# Shaping a minibinder for a Calocera lytic polysaccharide monooxygenase

The starting design is a 66-residue minibinder that lays its strands across a largely hydrophobic face of the target, a lytic polysaccharide monooxygenase from Calocera. Nothing here has been assayed: the structures and all effects on binding are a model's predictions.

Target sequence: MLFSTIATCILALTTSALGQKMQFCYPPPGTTVTAGQPFTISLNEANSLTGWTDIGVAIGMRSCPSGNCIQASVDDGIGFAPFLQIDTSFQATDHGPGGPENCNLYGNVTVTLPEGTSGEVQLAVAHYYIIGASDIPGIDVSSILLNVV

Starting design: GEIKVRKYLIEAVDENGEPYVYIRIVLEKHGKTYYIYFYLKDDDKVKVRFSADSDLPNEIKKKEID

A model of the two together, with the target as the first chain:
């Protein structure tokens, strides 16, 4: 009996960490962008009980027809060479309640996809940060589907 | 801003002696140094790693890039 109760509590505690992923405030999923033309992405940083410091973001892409591709992650990568864009000045700032719904804390990055890119694309972002007084490095990967013309 | 960035193309060998290439980015922010790695071992994937430690693989050759 006691082991069953403890196991339940442990499972509940392990799910709370998943709510800290970076997410896209803009653009909406499925937005059409033009290859070779710059567009803005807005990356929400979820509030956390632990303080962290932004280090930067890296942006990759991979073809994703009908949403069927390997999902970006630390283990499966953020895209295919040679496209890789790195922003070492990224910092999410508080835009207050006047910003997009549920996106008070975010930062902007301008992205340009290579000319010749077309079709459905998974755009992936790796966010690098440090947490706490011990400066523990962390990484978080999120992605969005776009249509590229 | 206040960030200094250097980029390197590194040729290295893995634990089986097989050669591979990675990009190492060294950045200094607020008086601290951080390392971002992009592994180009598989043409289909760009894998990423971020570390505050300079624990590097067995590198053979290093070239600073733009």
């Amino acid at each position: 009996m006691l082991f069953s109760t403890i196991a339940t509590c442990i499972l509940a505690l392990t799910t709370s960490a998943l709510g800290q992923k970076m997410q896209f405030c803009y653009p909406p999923p499925g937005t059409t962008v033009t290859a070779g033309q710059p567009f803005t992405i807005s990356l929400n940083e979820a509030n956390s009980l632990t303080g962290w410091t932004d280090i930067g973001v890296a942006i990759g892409m991979r073809s994703c027809p009908s949403g069927n591709c390997i999902q970006a992650s630390v283990d499966d990568g953020i895209g295919f060479a040679p496209f890789l864009q790195i922003d070492t000045s990224f910092q999410a700032t508080d835009h207050g309640p006047g910003g997009p719904e549920n996106c008070n804390l975010y930062g902007n990055v301008t992205v340009t996809l290579p000319e010749g890119t077309s079709g459905e694309v998974q755009l992936a972002v790796a966010h690098y940060y440090i947490i706490g007084a011990s400066d523990i490095p962390g990484i978080d990967v999120s992605s969005i589907l776009l249509n590229v013309v | 801003g206040e960030i200094k960035v250097r980029k390197y193309l590194i040729e290295a060998v893995d634990e089986n002696g097989e050669p591979y290439v990675y990009i190492r980015i060294v950045l200094e922010k607020h008086g601290k140094t951080y390392y971002i790695y992009f592994y180009l071992k598989d043409d289909d994937k760009v894998k990423v790693r971020f570390s505050a430690d300079s624990d590097l693989p067995n590198e053979i050759k290093k070239k600073e890039i733009d």

The binder's Val46 forms backbone hydrogen bonds with target Ile78 and Gly79, beside a salt bridge from binder Lys45 to target Asp76. Along its third strand, Tyr34, Ile36 and Phe38 meet target residues including Ile130, Tyr128 and Leu84. Each trial mutates the incumbent, the best design so far, and is judged against it.

## Trial 1: Pro57 to Val

What happens when the binder's Pro57, a loop residue with no lasting target contact, becomes valine? Predicted binding is about the same, so the starting design stays. Valine also finds no partner, although binder Val48 picks up target Ala126.

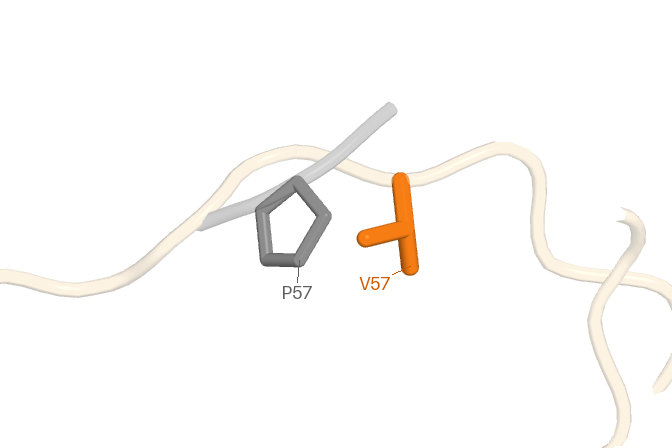
Pro57 to Val, with the old side chain gray and the new one orange; target residues, blue in close-ups, are too distant to be drawn here. Each close-up shows one of several predicted models, with close polar atoms joined by dashes; the text goes by what most predictions agree on, which may be fewer bonds.

## Trial 2: Phe38 to Leu

The binder's Phe38 rests against target Ala58, Leu84 and Ile86. How does leucine compare? Predicted binding hardly moves, and phenylalanine stays. Leucine keeps Leu84 and Ile86 but loses Ala58, while binder Val48 gains target Ala126. The ring seems dispensable.

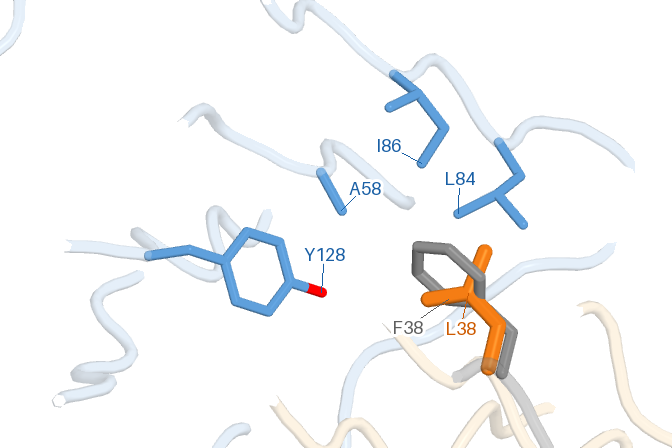
Phe38 to Leu beside target Ala58, Leu84, Ile86 and Tyr128.

## Trial 3: Lys29 to Pro

Lys29, on the binder's second strand, has no regular target partner. What does proline do there? It leaves predicted binding much as it was and is not kept. Proline reaches target Ile55, apparently to little net effect.

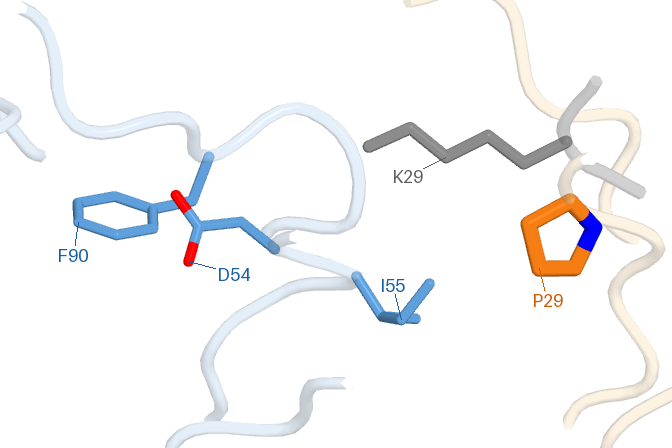
Lys29 to Pro near target Asp54, Ile55 and Phe90.

## Trial 4: Tyr34 to Ile

The binder's Tyr34 leans on target Ile130. What if it becomes isoleucine? Predicted binding is weaker, and tyrosine stays. The variant cannot be placed reliably on the target, so its contacts are unknown; perhaps the shorter, branched side chain cannot cover the same surface.

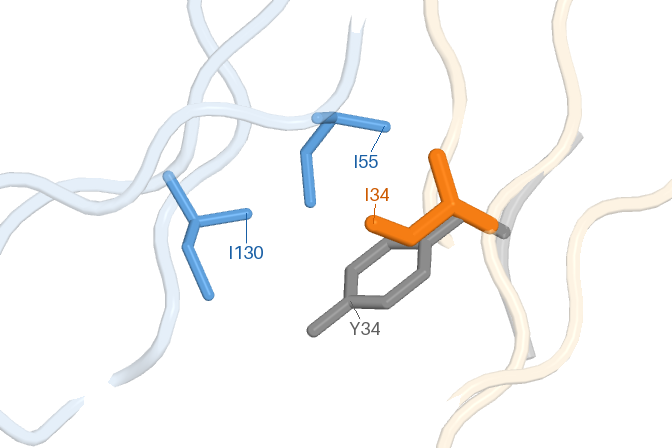
Tyr34 to Ile, overlaid on the earlier design's pose, with target Ile55 and Ile130.

## Trial 5: Lys29 to Tyr

How does tyrosine fare in place of the binder's unengaged Lys29? Predicted binding is stronger, making this the incumbent. Tyr29 hydrogen-bonds to target Thr53 and lies against Thr53, Ile130 and Asp135. A broad ring with a polar tip probably suits this mixed patch in a way that lysine and proline do not.

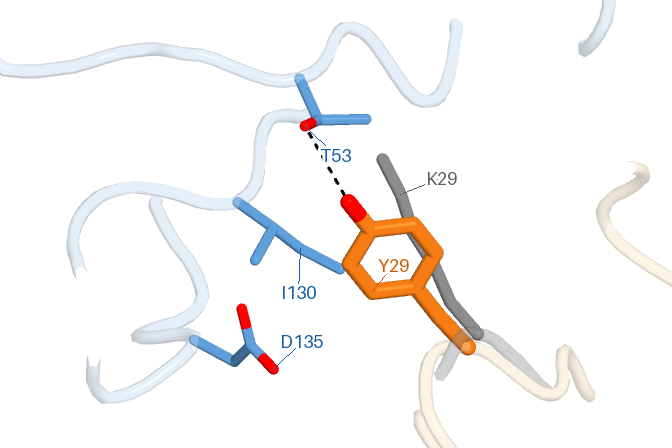
Lys29 to Tyr with target Thr53, Ile130 and Asp135, the old binder overlaid on the new pose.

## Trial 6: Leu27 to Ile

On the second strand, binder Leu27 touches target Ile55. Does changing to its isomer, isoleucine, matter? Predicted binding stays level, and leucine remains. Isoleucine meets the same partner, suggesting that either shape serves.

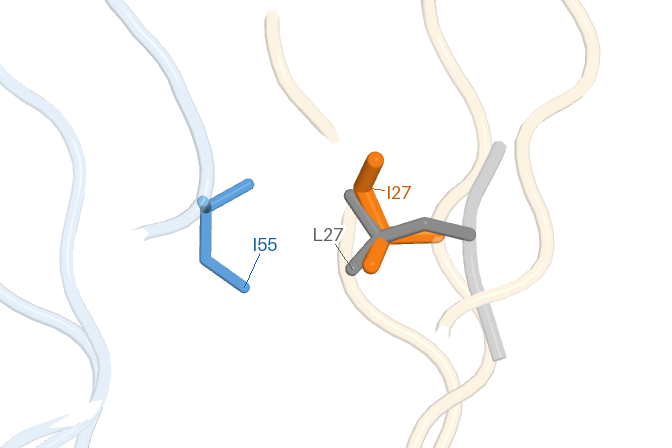
Leu27 to Ile beside target Ile55.

## Trial 7: Tyr34 to Trp

In the incumbent, Tyr34 touches target Ile130 and Pro137 and hydrogen-bonds to the Asp135 backbone. What comes of tryptophan here? The result is weaker predicted binding, so tyrosine stays. Tryptophan contacts Ile130 and Asp135 but gives up Pro137 and the hydrogen bond, while binder Lys32 gains a salt bridge to Asp135. Taken with the isoleucine result, this suggests that tyrosine's shape and hydroxyl fit the site.

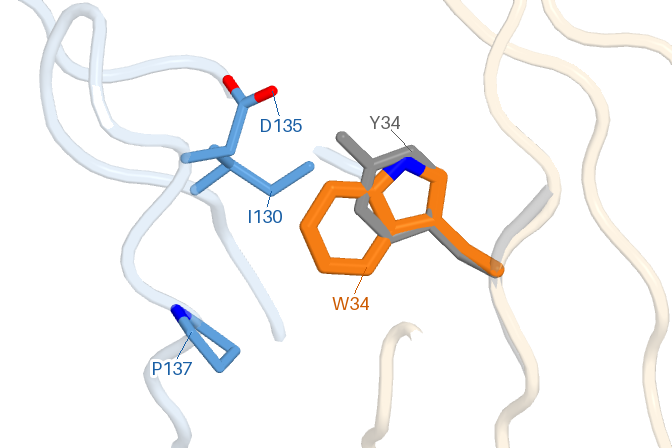
Tyr34 to Trp with target Ile130, Asp135 and Pro137, the old binder overlaid on the new pose.

## Trial 8: Ile36 to Leu

Binder Ile36 sits against target Tyr128. What does leucine change? Predicted binding is similar, and the incumbent stands. Leucine still meets Tyr128, and gains and losses elsewhere in the interface may offset one another.

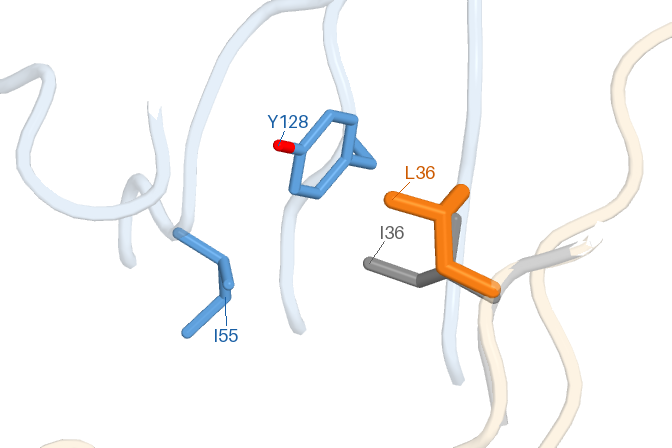
Ile36 to Leu with target Ile55 and Tyr128.

## Trial 9: Lys45 to Arg

Lys45, on the binder's fourth strand, lies against target Asp76 in a salt bridge. How does arginine compare? The two are about even in predicted binding, so lysine stays. Arginine preserves the positive charge and the bridge, which likely explains the tie.

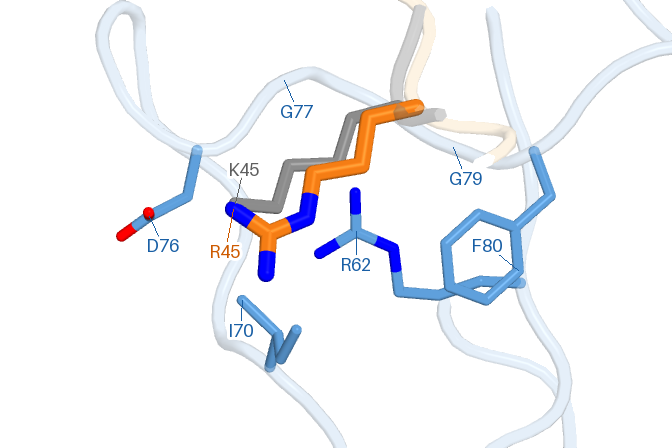
Lys45 to Arg amid target residues including Asp76, Gly77, Gly79 and Phe80.

## Trial 10: Pro57 to Val

The binder's Pro57 still has no stable target contact. What does valine do now that Tyr29 is present? This time predicted binding is stronger, and the mutation is carried forward. Val57 does not engage the target either, so the contacts explain neither the gain nor the difference from trial 1.

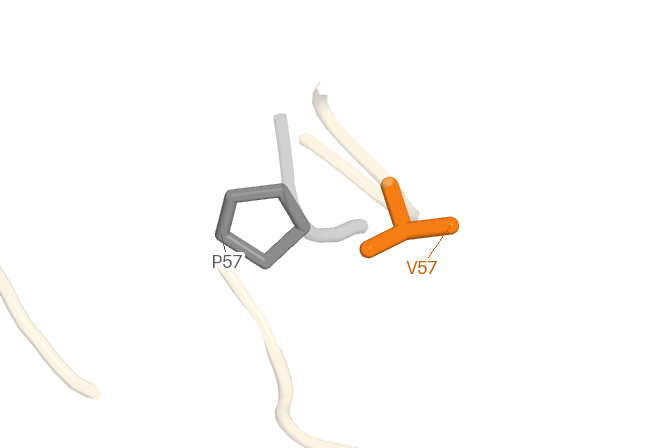
Pro57 to Val, with no target residue near enough to draw.

## Trial 11: Tyr20 to Phe, Ile36 to Val, Val46 to Ile

Binder Tyr20, on the second strand, is outside the interface; Ile36 meets target Tyr128; and Val46 touches target Ile78, Gly79, Phe80 and Leu84. What follows when they become phenylalanine, valine and isoleucine, respectively? Together they strengthen predicted binding, and all enter the incumbent.

Phe20 remains unengaged, and Val36 keeps Tyr128. Ile46 retains the backbone hydrogen bonds and adds target Ala81. Elsewhere, binder Ile3 gains target Ile55, while binder Ile25 loosens from target Ile86. Fuller packing along the target loop may help, but no mutation can be credited alone.

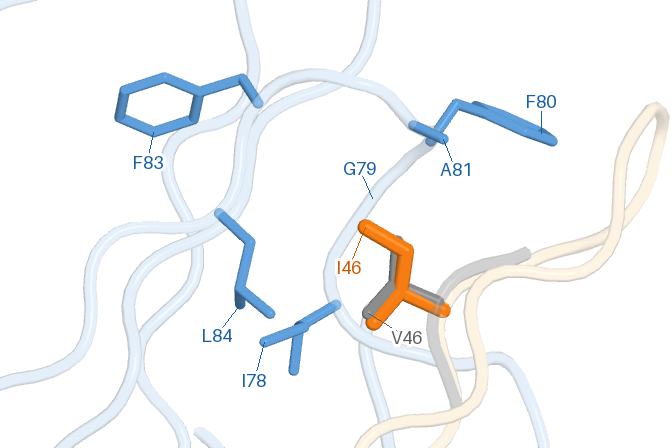
Val46 to Ile with target Ile78, Gly79, Phe80, Ala81, Phe83 and Leu84.

## Trial 12: Asn58 to Lys

Asn58, on the binder's fifth strand, makes no sustained target contact. Does lysine's charge make a difference? Predicted binding is essentially unchanged, and the mutation is set aside. Lysine finds no partner, and binder Ile3 slips off target Ile55.

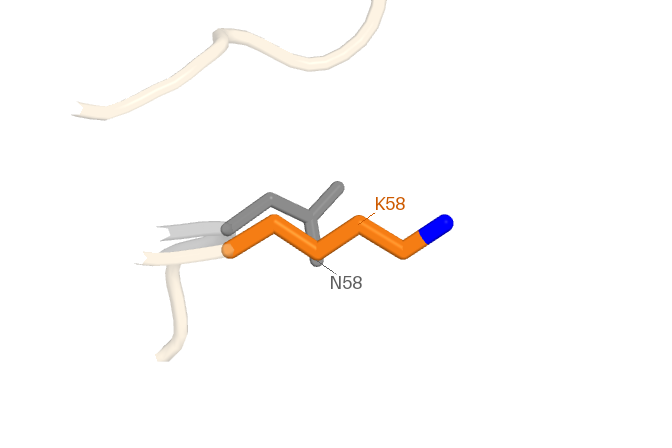
Asn58 to Lys, with no target residue within drawing range.

## Trial 13: Leu56 to Thr

What if the binder's Leu56, a loop residue outside the interface, becomes the more polar threonine? Predicted binding holds steady, leaving the incumbent in place. Threonine stays clear of the target, and binder Ile3 again loses target Ile55 at no evident cost.

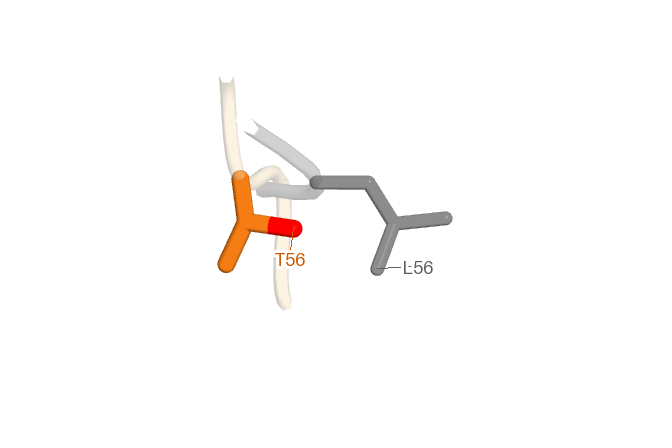
Leu56 to Thr, with no target residue close enough to show.

## Trial 14: Glu15 to Asp

Glu15 lies in a binder loop without a regular target partner. What does shortening it to aspartate do? There is no clear shift in predicted binding, and glutamate stays. Asp15 is equally uninvolved, and binder Ile3 once more leaves target Ile55.

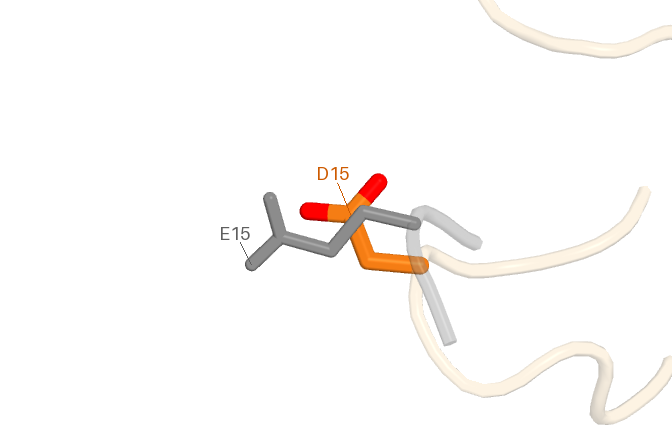
Glu15 to Asp, with the target too distant to draw.

## Trial 15: Val5 to Ala, Ile23 to Val, Val36 to His

The binder's loop residue Val5 touches target Thr88, its second-strand Ile23 meets target Ile86, and its Val36 meets target Tyr128. How do alanine, valine and histidine fare in their places? Predicted binding is far weaker, and none is kept.

Ala5 and Val23 lose their partners, while His36 still touches Tyr128. Binder Tyr29 and His30 also stop resting against target Asp135. Shortened side chains, a polar ring in a hydrophobic spot, or both could be responsible.

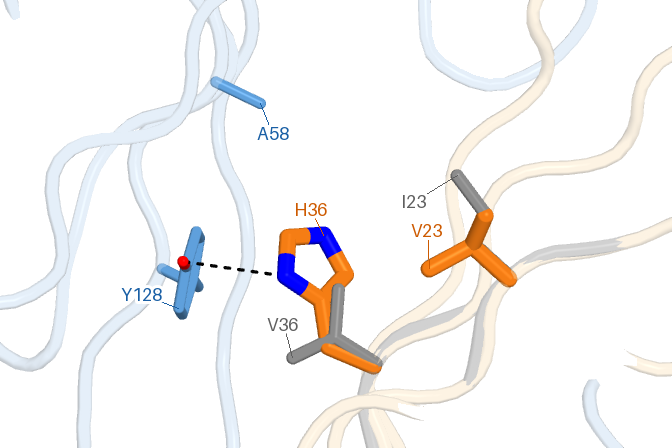
Val36 to His and Ile23 to Val with target Ala58 and Tyr128, the old binder overlaid on the new pose.

## Trial 16: Val5 to Lys, Phe38 to Ile, Leu56 to Thr, Asn58 to Lys

Binder Val5 touches target Thr88, and binder Phe38 covers target Ala58, Leu84, Ile86 and Tyr128; the binder's Leu56 and Asn58 are unengaged. What do these mutations do together? They give stronger predicted binding, and all are adopted.

Lys5 lies along target Ile55 and Thr88 and hydrogen-bonds to their backbones. Ile38 keeps only Leu84 and Ile86, while Thr56 and Lys58 remain free. Binder Asp44 and Lys47 gain hydrogen bonds to the backbones of target Ala81 and Asp75, respectively, though some packing is lost elsewhere. Since the mutations at 56 and 58 were neutral singly, Lys5 is a plausible contributor, but it is not tested alone.

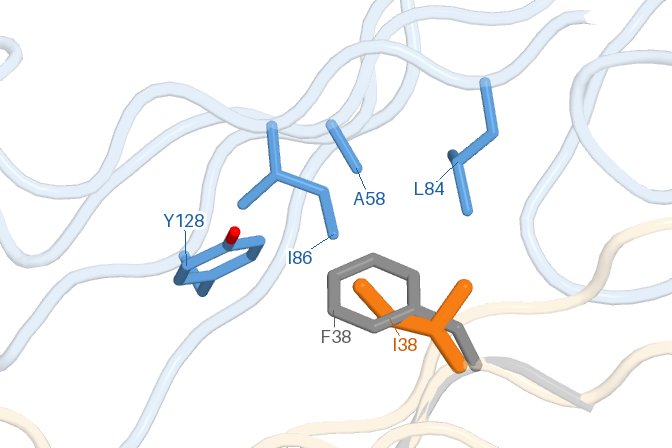
Phe38 to Ile beside target Ala58, Leu84, Ile86 and Tyr128.

## Trial 17: Val36 to Ile, Asp44 to Asn, Ile46 to Leu, Phe50 to Tyr

Binder Val36 meets target Tyr128, while the binder's Asp44 and Ile46 pair with the target backbone between Ile78 and Ala81. Its fourth-strand Phe50 nestles among target Ile55, Tyr128, Tyr129, Ile130 and Pro137. What happens when each becomes a close chemical relative? Predicted binding turns out much weaker, and the incumbent stands.

Ile36 and Asn44 preserve their contacts. Leu46 keeps the backbone bonds but loses its packing against Ile78. Tyr50 trades Ile55 and Ile130 for target Gly138 and Ile139 and hydrogen-bonds to the Tyr129 backbone. Accommodating the hydroxyl may displace the ring, though the blame cannot be assigned to one mutation.

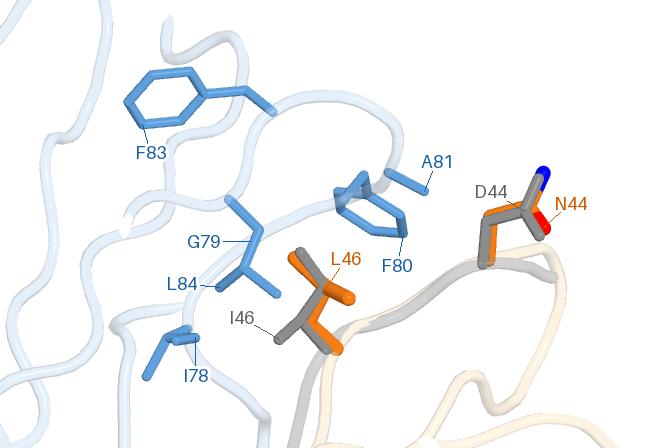
Ile46 to Leu and Asp44 to Asn with target Ile78, Gly79, Phe80, Ala81, Phe83 and Leu84.

## Trial 18: Ile25 to Ser

Ile25, on the binder's second strand, only grazes target Ile86, Thr88 and Tyr128. What is the effect of serine? Predicted binding is far weaker, so isoleucine stays. Serine makes no lasting contact, binder Lys5 loses target Ile55, and binder Ile23 loses target Ile86. Isoleucine, hydrophobic and well suited to strands, probably braces its neighbors in position.

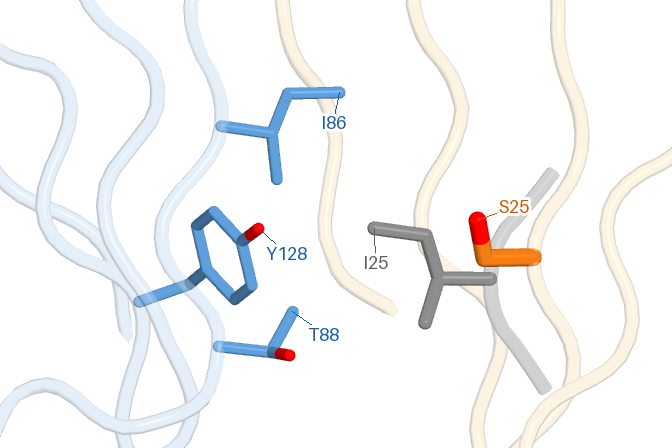
Ile25 to Ser near target Ile86, Thr88 and Tyr128.

## Trial 19: Glu15 to Asp

Binder Glu15 remains outside the interface. How does aspartate behave in the present incumbent? Predicted binding is again about the same, and glutamate is retained. Asp15 has no target partner either, consistent with an indifferent position.

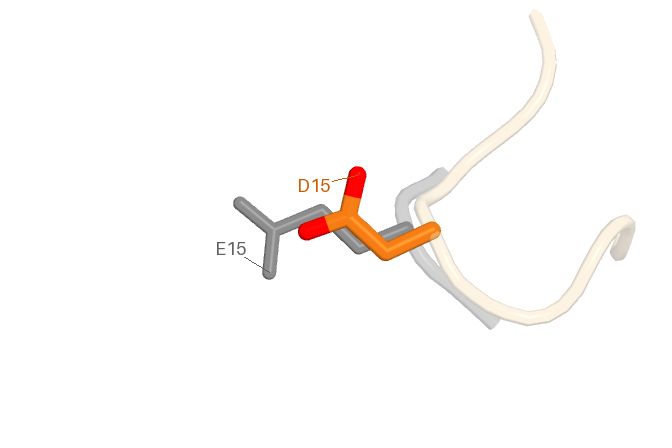
Glu15 to Asp, with no target residue near enough to appear.

## What the target wants from a binder

The best design is the incumbent from trial 16, with far stronger predicted binding than the start and a confidently modelled interface. It carries Lys5, Phe20, Tyr29, Val36, Ile38, Ile46, Thr56, Val57 and Lys58.

Final design: GEIKKRKYLIEAVDENGEPFVYIRIVLEYHGKTYYVYIYLKDDDKIKVRFSADSDTVKEIKKKEID

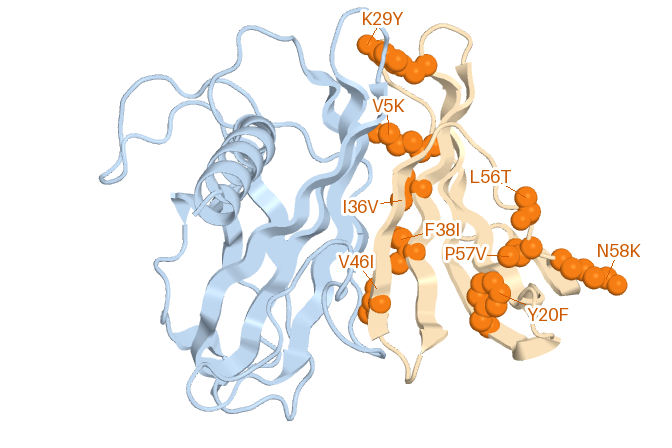
The final complex, with the target pale blue, the binder pale orange and side chains that differ from the start as orange spheres.

The predictions favor a hydrophobic center on the binder's strands. Ile46 lies along the target loop and pairs with the backbone of Ile78 and Gly79. The binder's Val36, Val48 and Phe50 gather around target Tyr128, while its Ile23 and Ile38 cover target Ile86, with binder Ile25 as a likely brace. Binder positions 27, 36 and 38 accept more than one hydrophobic shape.

At the edges, they favor side chains that both pack and hydrogen-bond: binder Tyr29 at target Thr53, Tyr34 at target Ile130 and the Asp135 backbone, and possibly Lys5 at target Ile55 and Thr88. Binder Val57 helps in one background for reasons the contacts do not reveal.

They argue against replacing binder Tyr34 with isoleucine or tryptophan, or Ile25 with serine. Two combinations are also best avoided: trimming positions 5 and 23 while placing histidine at 36, and introducing Ile36, Asn44, Leu46 and Tyr50 together, conservative as each looks.